The starting design is a 66-residue helical minibinder directed at an Ead/Ea22-like family protein from Cronobacter.

Target sequence: MNNDELIAAGHELAKCLDNEPLLDIAKLLSKMATQLDVTTAALREKTKQCEQLAAENSALKSSRAVLAENTFEACNAIASAGFSHEAIMRGLYESTGDGNKYPKPITTLVDEAMRKLETPATDAFLREVRAQGVEMFADFCRKKGDVRAYCFFNDAALNAEEFAAELRKGGAA

Starting design: SSAEMERRLEEFLEAVLENPYEADELYEAFIRMANASGSPAASEARKVGSIAYMLFRRTAELRALL

A model of the two together, with the target as the first chain:
């Protein structure tokens, strides 16, 4: 029985037990089925994030390889054409004069490779992990507020939930 | 009796939720009690307890992956 079938079985059984002598049992069973449903959804989201992080890692490794190859191409072009002493003394390497073999300047190649090193999925994953940690604290505060009937703990939970929302947007508290 | 079996089932469900690290031991004790019972309600109680235990165990297994 897969998890979706088990969740459905739990909810269906809870509905069958939703009569007065079994009402508390039905509530507990529904709570357990809901916990599995929420946990399954969280795992699916984490799996998606891991897939995106792996794709970014692969792209970063490829970009590093491209940067290295482009650097070697620039070195080879310089060797083939000889050195322009003035260009070296100015700290700038430019394409040597050959109509069919103008490599990009090294600074342009580095800039292109650096833009490919951006990690939006990694950044989003870290924001989500931080927000989830804050939400766990908010849930803890709500349990304290509910048990003790103290507004302070419920207010703390609301503030923590707002902070988690800001973390997901990429803002700092 | 049916009422006693229902009470025992409810106690089991609450105990698993309150003491998750003891869930396997609690389930085995509940099943042994239900199997030893001559109550007509034991079959349905075992079914409910089994589904609840599976829900709990799968949740715990998935949480270990997170």
């Amino acid at each position: 029985m897969n998890n979706d079938e088990l969740i459905a079985a739990g909810h269906e059984l809870a509905k069958c037990l939703d009569n007065e002598p079994l009402l508390d049992i039905a509530k507990l069973l529904s709570k357990m089925a809901t916990q599995l449903d929420v946990t399954t959804a969280a795992l699916r989201e984490k799996t998606k994030q891991c897939e995106q992080l792996a794709a970014e890692n692969s792209a970063l490794k490829s970009s590093r390889a491209v940067l290295a190859e482009n650097t070697f191409e620039a070195c080879n072009a310089i060797a083939s054409a000889g050195f322009s002493h003035e260009a070296i003394m100015r700290g700038l390497y430019e394409s040597t004069g050959d109509g069919n073999k103008y490599p990009k300047p090294i600074t342009t190649l580095v800039d292109e490779a650096m833009r490919k090193l951006e990690t939006p999925a990694t950044d989003a994953f870290l924001r989500e992990v931080r927000a989830q940690g804050v939400e766990m604290f908010a849930d803890f505060c709500r349990k304290k507020g509910d048990v003790r009937a103290y507004c302070f703990f419920n207010d703390a939970a609301l503030n923590a939930e707002e902070f988690a929302a800001e973390l997901r947007k990429g803002g700092a508290a | 009796s049916s009422a006693e079996m229902e009470r025992r089932l409810e106690e089991f469900l609450e105990a698993v939720l309150e003491n998750p690290y003891e869930a396997d031991e609690l389930y085995e004790a509940f099943i042994r009690m239900a199997n030893a019972s001559g109550s007509p309600a034991a079959s349905e109680a075992r079914k409910v307890g089994s589904i609840a235990y599976m829900l709990f165990r799968r949740t715990a297994e998935l949480r270990a992956l997170l």

The binder lays its first and third helices against a largely helical, leucine-rich stretch at the target's N-terminus. Helix 1 covers target Leu22, Ile25, Leu28 and Met32, while helix 3 runs from target Leu17 past Leu6 and Leu36 to Leu43. Every structure and effect on binding described here comes from computation, not experiment. Each round edits the parent, meaning the best binder so far.

Round 1 changes glutamate 14 to arginine and alanine 52 to glutamate. Binder Glu14 rests on target Leu28, and Ala52 grazes target Leu29 and Met32. For predicted binding, is this an upgrade or a downgrade?

Result: A large downgrade, with no reliable bound structure. Burying a charge at position 52 is a plausible cause, but the two edits cannot be separated.

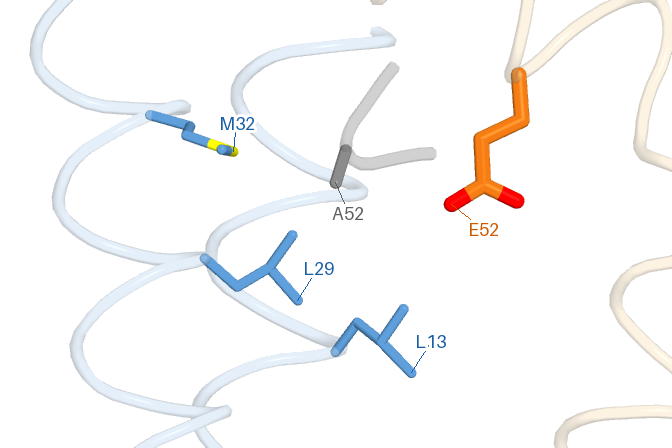
Alanine 52 to glutamate, overlaid on the parent's pose near target Leu29 and Met32, with the old side chain gray, the new one orange and target residues blue. The close-ups each come from a single predicted structure, whose polar contacts are dashed; the discussion ignores those that don't recur across predictions.

Round 2 changes threonine 59 to isoleucine. The threonine touches target Gln35, Leu36 and Thr39 and hydrogen-bonds to the Leu36 backbone. Can the edit be regarded as beneficial?

Result: No, it is predicted to be highly detrimental, and the binder's placement becomes uncertain. Isoleucine is bulkier and has no hydroxyl, which probably suits this partly polar spot poorly.

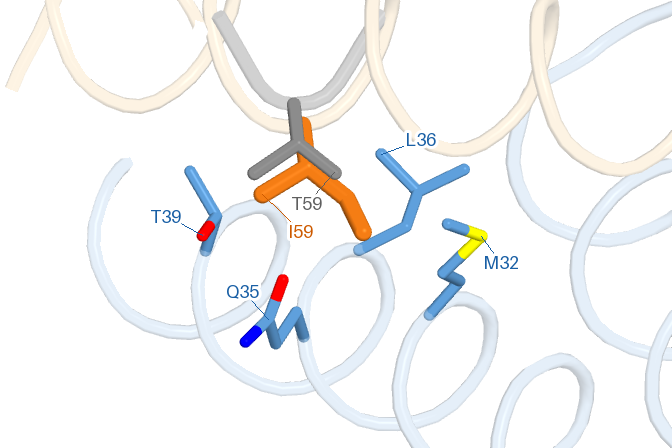
Threonine 59 to isoleucine, overlaid on the parent's pose near target Gln35, Leu36 and Thr39.

Round 3 changes phenylalanine 56 to isoleucine, at a helix 3 position without lasting target contact. Does this do anything to binding?

Result: Yes, it strengthens predicted binding, and the variant becomes the parent. Binder Ile56 and Ala52 both settle against target Met32, although Thr59 loses its hydrogen bond. The smaller aliphatic side chain may fit beside the methionine better than a ring does.

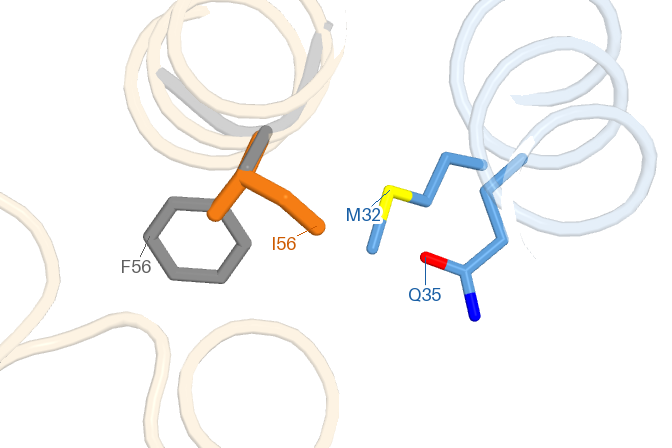
Phenylalanine 56 to isoleucine, overlaid near target Met32 and Gln35.

Round 4 changes serine 43 to glutamate and methionine 54 to glutamate. The serine has no regular partner, and the methionine leans on target Leu6. Is the target held more firmly?

Result: No, about as firmly in the prediction, so the parent stays. Binder Glu43 makes no lasting contact, and Glu54 still meets target Leu6, perhaps through its methylene groups.

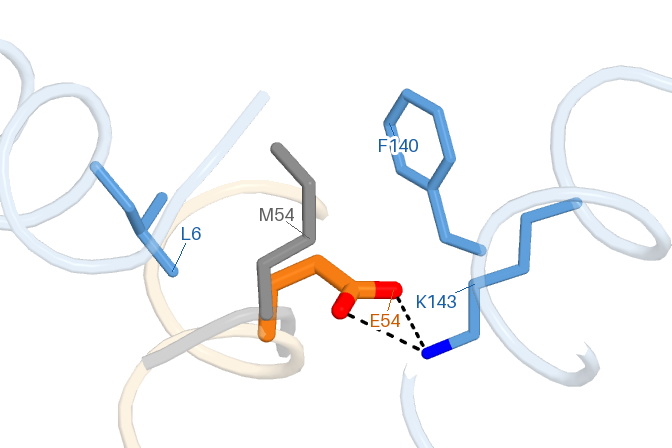
Methionine 54 to glutamate, with target Leu6, Phe140 and Lys143.

Round 5 changes isoleucine 56 to valine, trimming a side chain that lies on target Met32. If built, would this variant beat the parent?

Result: Probably not; they are predicted to be even, and isoleucine stays. Valine also reaches target Met32, suggesting that either branched side chain serves.

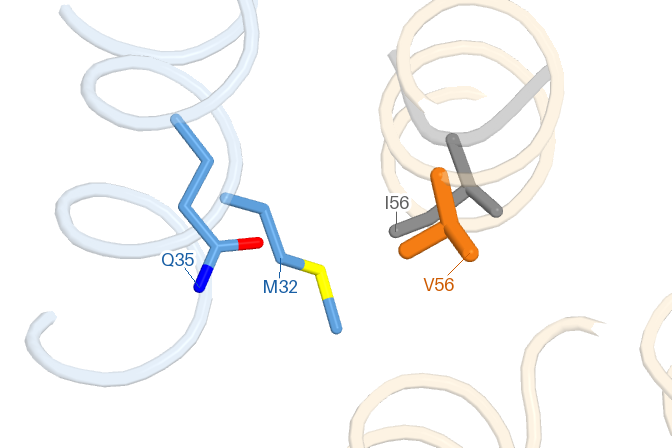
Isoleucine 56 to valine, with target Met32 and Gln35.

Round 6 changes glutamate 6 to tyrosine and leucine 62 to valine. The glutamate touches target Leu22, and the leucine touches target Thr39 and Thr40. Does the variant bind more tightly?

Result: Yes, more tightly as modelled, and both edits are carried forward. Binder Tyr6 spans target Leu22 and Ile25, while Val62 meets target Thr39 and Leu43. Either edit could improve the hydrophobic fit, so neither gets sole credit.

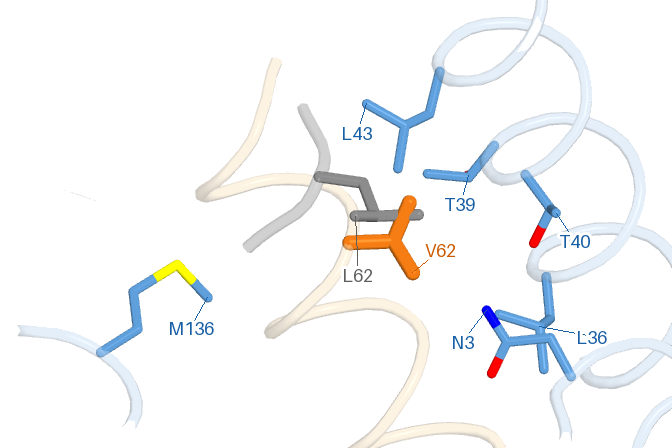
Leucine 62 to valine, with target Thr39, Thr40 and Leu43.

Round 7 changes glutamate 61 to tryptophan, at a helix 3 site with no consistent target partner. Is this an upgrade or a downgrade?

Result: A predicted downgrade. The tryptophan only brushes target Phe137, and the contacts do not explain the loss.

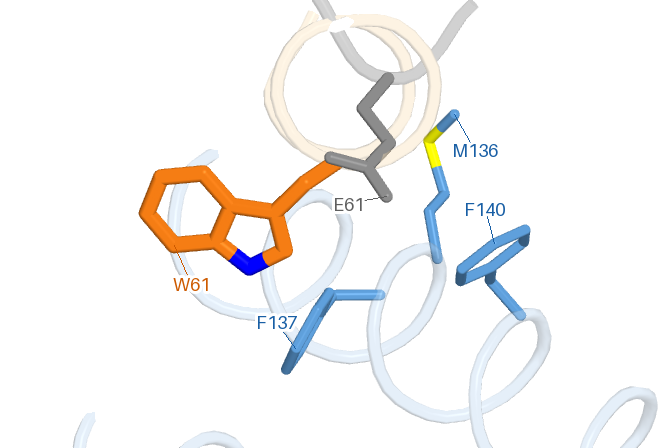
Glutamate 61 to tryptophan, with target Met136, Phe137 and Phe140.

Round 8 changes alanine 64 to threonine, late in helix 3 and outside the contact surface. Can this be counted as beneficial?

Result: No, it is inconsequential for computed binding and is not kept. Threonine likewise stays out of the interface.

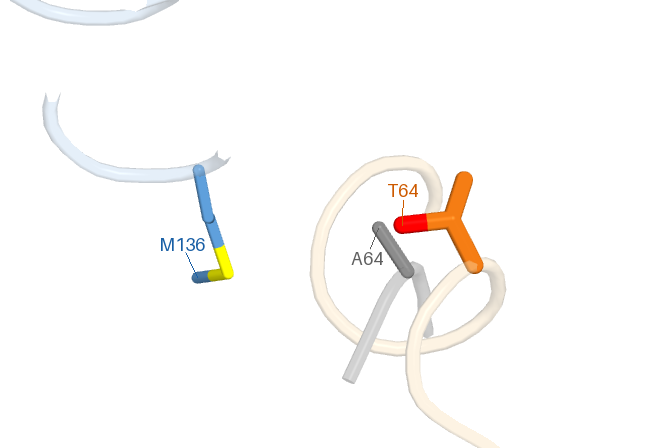
Alanine 64 to threonine, with target Met136.

Round 9 combines methionine 54 to glutamate with threonine 59 to isoleucine. In this parent, the methionine touches target Leu6, and the threonine touches target Gln35 and Thr39. Does the pair affect binding at all?

Result: Yes, it weakens predicted binding. Binder Glu54 keeps its contact, Ile59 trades target Thr39 for Leu36, and binder Arg63 leaves target Gln35. Rounds 2 and 4 make the isoleucine the likelier cause, though this round does not isolate it.

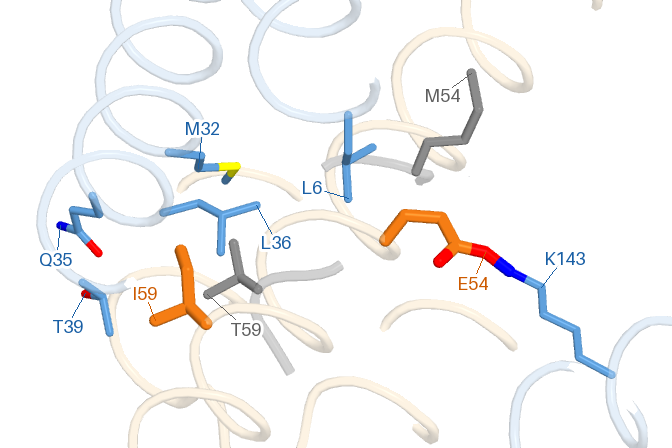
Threonine 59 to isoleucine and methionine 54 to glutamate, with target Leu6, Gln35, Leu36 and Thr39.

Round 10 changes alanine 64 to lysine, adding a charge where the parent has no steady contact. Does that leave the target bound more firmly?

Result: No, just about as firmly by computation, and alanine stays. Lysine finds no partner either, consistent with a position facing solvent.

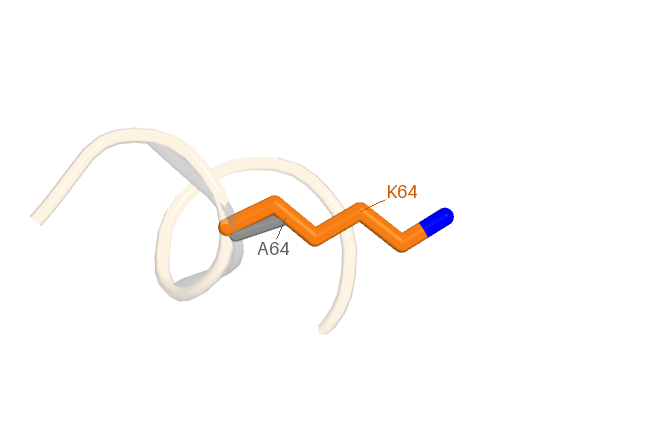
Alanine 64 to lysine, overlaid, with no target residue near enough to draw.

Round 11 changes leucine 66 to glutamine. This terminal residue lies against target Ala42 and Leu43, and its backbone hydrogen-bonds to target Lys46. Would the variant, once built, outdo the parent?

Result: Probably not; it is expected to fall short. Glutamine keeps the Leu43 and Lys46 contacts and bonds to the backbone of target Thr39, but loses Ala42. The new hydrogen bond apparently does not repay the lost hydrophobic packing.

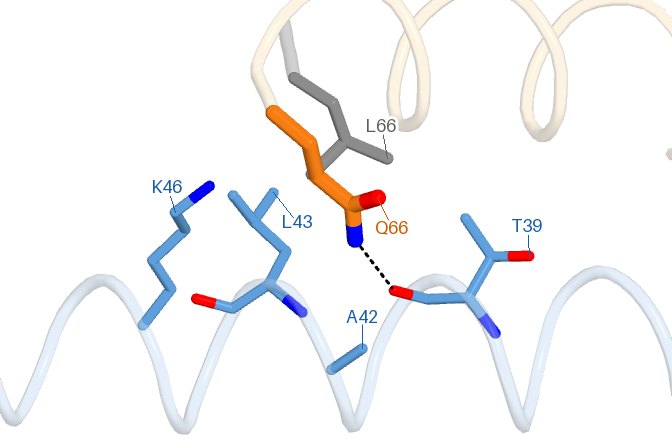
Leucine 66 to glutamine, with target Thr39, Ala42, Leu43 and Lys46.

Round 12 changes glutamate 44 to leucine, early in helix 3, where the glutamate skims target Leu17. Is binding tighter than the parent's?

Result: Yes, it is predicted to be tighter, and this becomes the parent. Binder Leu44 now packs against target Leu17, probably covering nonpolar surface that a carboxylate matches poorly.

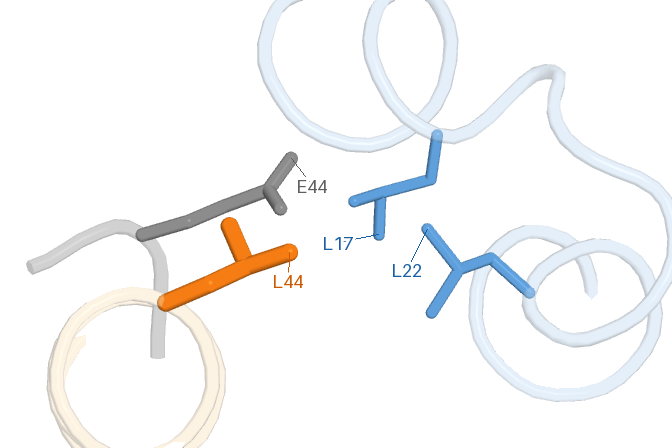
Glutamate 44 to leucine, with target Leu17 and Leu22.

Round 13 changes leucine 13 to valine and arginine 58 to methionine. Binder Leu13 contacts target Ile25, Leu28 and Met32. Binder Arg58 hydrogen-bonds to target Asn3 and the Met1 backbone, and lies along target Leu6 and Leu36. Upgrade or downgrade?

Result: A large predicted downgrade, and the binder shifts. The valine retains only target Leu28. The methionine keeps the packing and adds target Phe137 and Phe140, but loses the hydrogen bonds. Both losses may contribute.

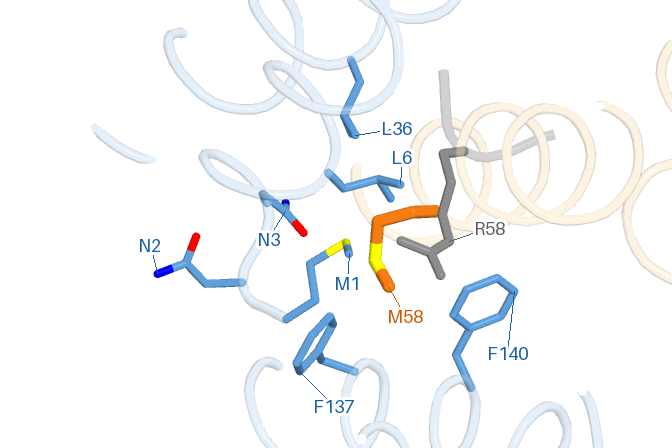
Arginine 58 to methionine, with target Met1, Asn3, Leu6, Leu36, Phe137 and Phe140.

Round 14 changes leucine 55 to arginine. The leucine nestles among target Leu6, Met32, Ala33 and Leu36. Is this beneficial for engaging the target?

Result: No, it is severely detrimental in the prediction, and no dependable binding arrangement emerges. A long, charged side chain probably cannot be housed in this hydrophobic center.

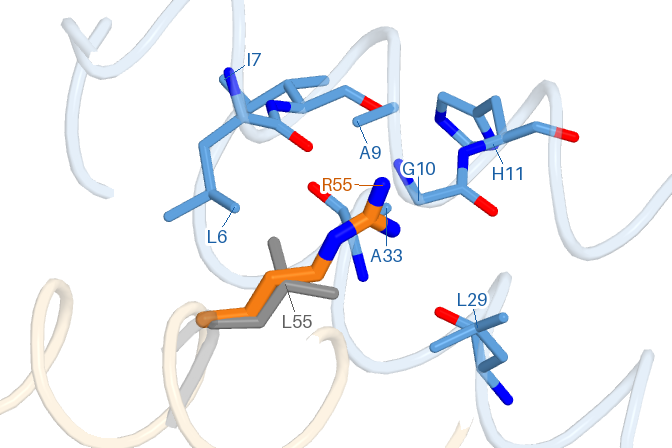
Leucine 55 to arginine, overlaid on the parent's pose near target Leu6, Leu29 and Ala33.

Round 15 changes arginine 63 to serine, shortening a side chain that rests on target Gln35. Does this make any difference to binding?

Result: Not really; it is computed to be neutral, and arginine stays. Serine only grazes target Thr39, so the Gln35 contact seems dispensable.

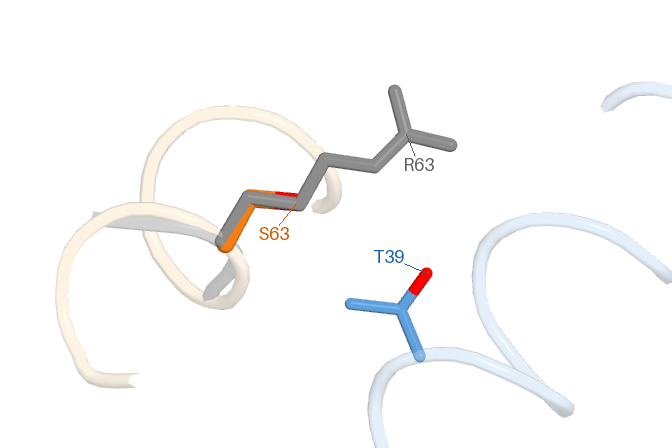
Arginine 63 to serine, overlaid near target Thr39.

Round 16 changes leucine 17 to aspartate and leucine 44 to tyrosine. Binder Leu17 sits on target Met32, and binder Leu44 on the target's own Leu17. Is the target gripped more firmly?

Result: No, far less firmly as modelled. The aspartate forms a salt bridge with target Lys31 but leaves Met32, as does binder Ala52. The tyrosine touches target Leu13 and Leu17. Uncovering Met32 may outweigh these gains, though neither edit is tested alone.

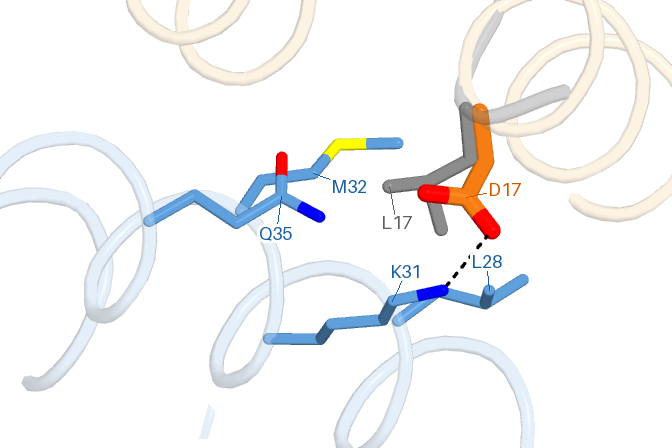
Leucine 17 to aspartate, overlaid near target Leu28, Lys31 and Met32.

Round 17 changes arginine 58 to isoleucine, at the site touching target Met1, Asn3, Leu6 and Leu36. Assuming it were built, would it beat the parent?

Result: Probably not; it is predicted to fall far short. Isoleucine retains only target Leu36. Together with round 13, this suggests that hydrophobic packing cannot replace arginine's reach and hydrogen bonds.

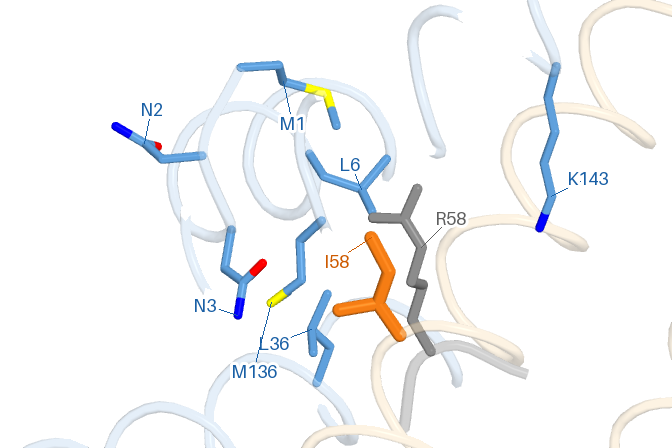
Arginine 58 to isoleucine, with target Met1, Asn3, Leu6 and Leu36.

Round 18 changes threonine 59 to glutamine. In this parent, the threonine touches only target Gln35. Does the variant bind more tightly?

Result: No, about as tightly by prediction, so threonine stays. Glutamine adds packing and hydrogen bonds with target Thr39 and the Leu36 backbone, perhaps only offsetting the cost of shedding water. Given isoleucine's results, polarity seems to matter more here than any particular bond.

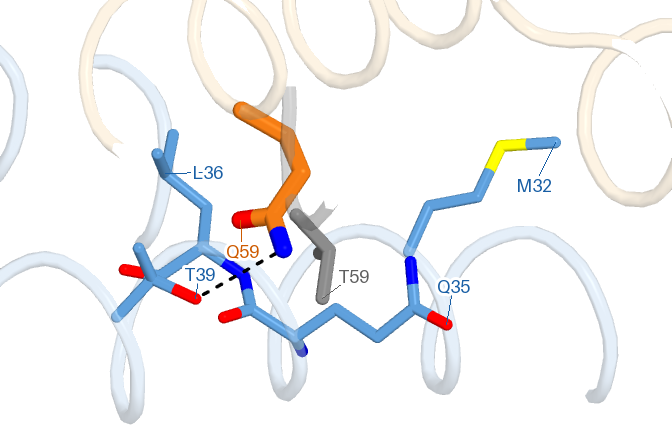
Threonine 59 to glutamine, with target Gln35, Leu36 and Thr39.

Round 19 changes leucine 13 to phenylalanine, where helix 1 meets target Ile25, Leu28 and Met32. Is this an upgrade or a downgrade?

Result: A downgrade in predicted binding. The ring also reaches target Leu29, but binder Glu14 loses target Leu28 and binder Lys47 loses target Leu13. The added bulk may disturb the fit elsewhere.

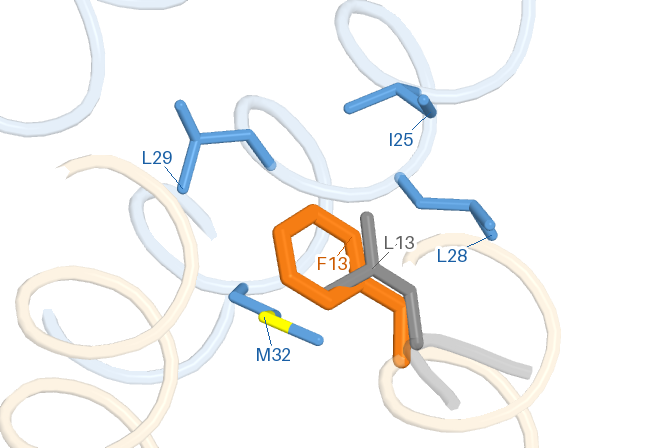
Leucine 13 to phenylalanine, with target Ile25, Leu28, Leu29 and Met32.

The best design overall is the round 12 variant, which has a confidently modelled interface and is predicted to bind far better than the start. It carries glutamate 6 to tyrosine, glutamate 44 to leucine, phenylalanine 56 to isoleucine and leucine 62 to valine.

Final design: SSAEMYRRLEEFLEAVLENPYEADELYEAFIRMANASGSPAASLARKVGSIAYMLIRRTAEVRALL

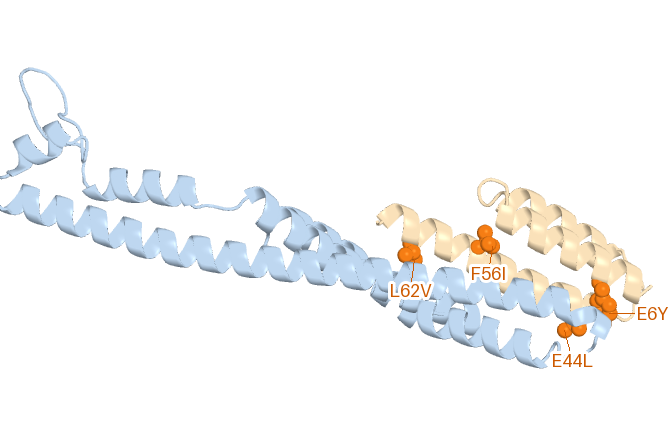
The final complex, with the target pale blue, the binder pale orange and side chains that differ from the start as orange spheres.

What does this target want from a binder? The predictions favor a closely fitted, mostly aliphatic face. At its center are binder Leu55, Leu13 and probably Leu17, with isoleucine or valine at 56, all gathered around target Met32. Leucines at binder positions 44 and 66 extend that face, and Tyr6 and Val62 are favored as a pair. The preferred polar residues are arginine at 58, reaching the target's N-terminus, and threonine or glutamine at 59. Binder positions 43, 54, 63 and 64 appear tolerant of the polar replacements tried.

The predictions disfavor arginine at 55, isoleucine at 58 or 59, aromatic bulk at 13, 56 or 61, and glutamine at 66. On the less certain evidence of paired edits, they also favor keeping charge away from binder positions 17 and 52, beside the target's hydrophobic center.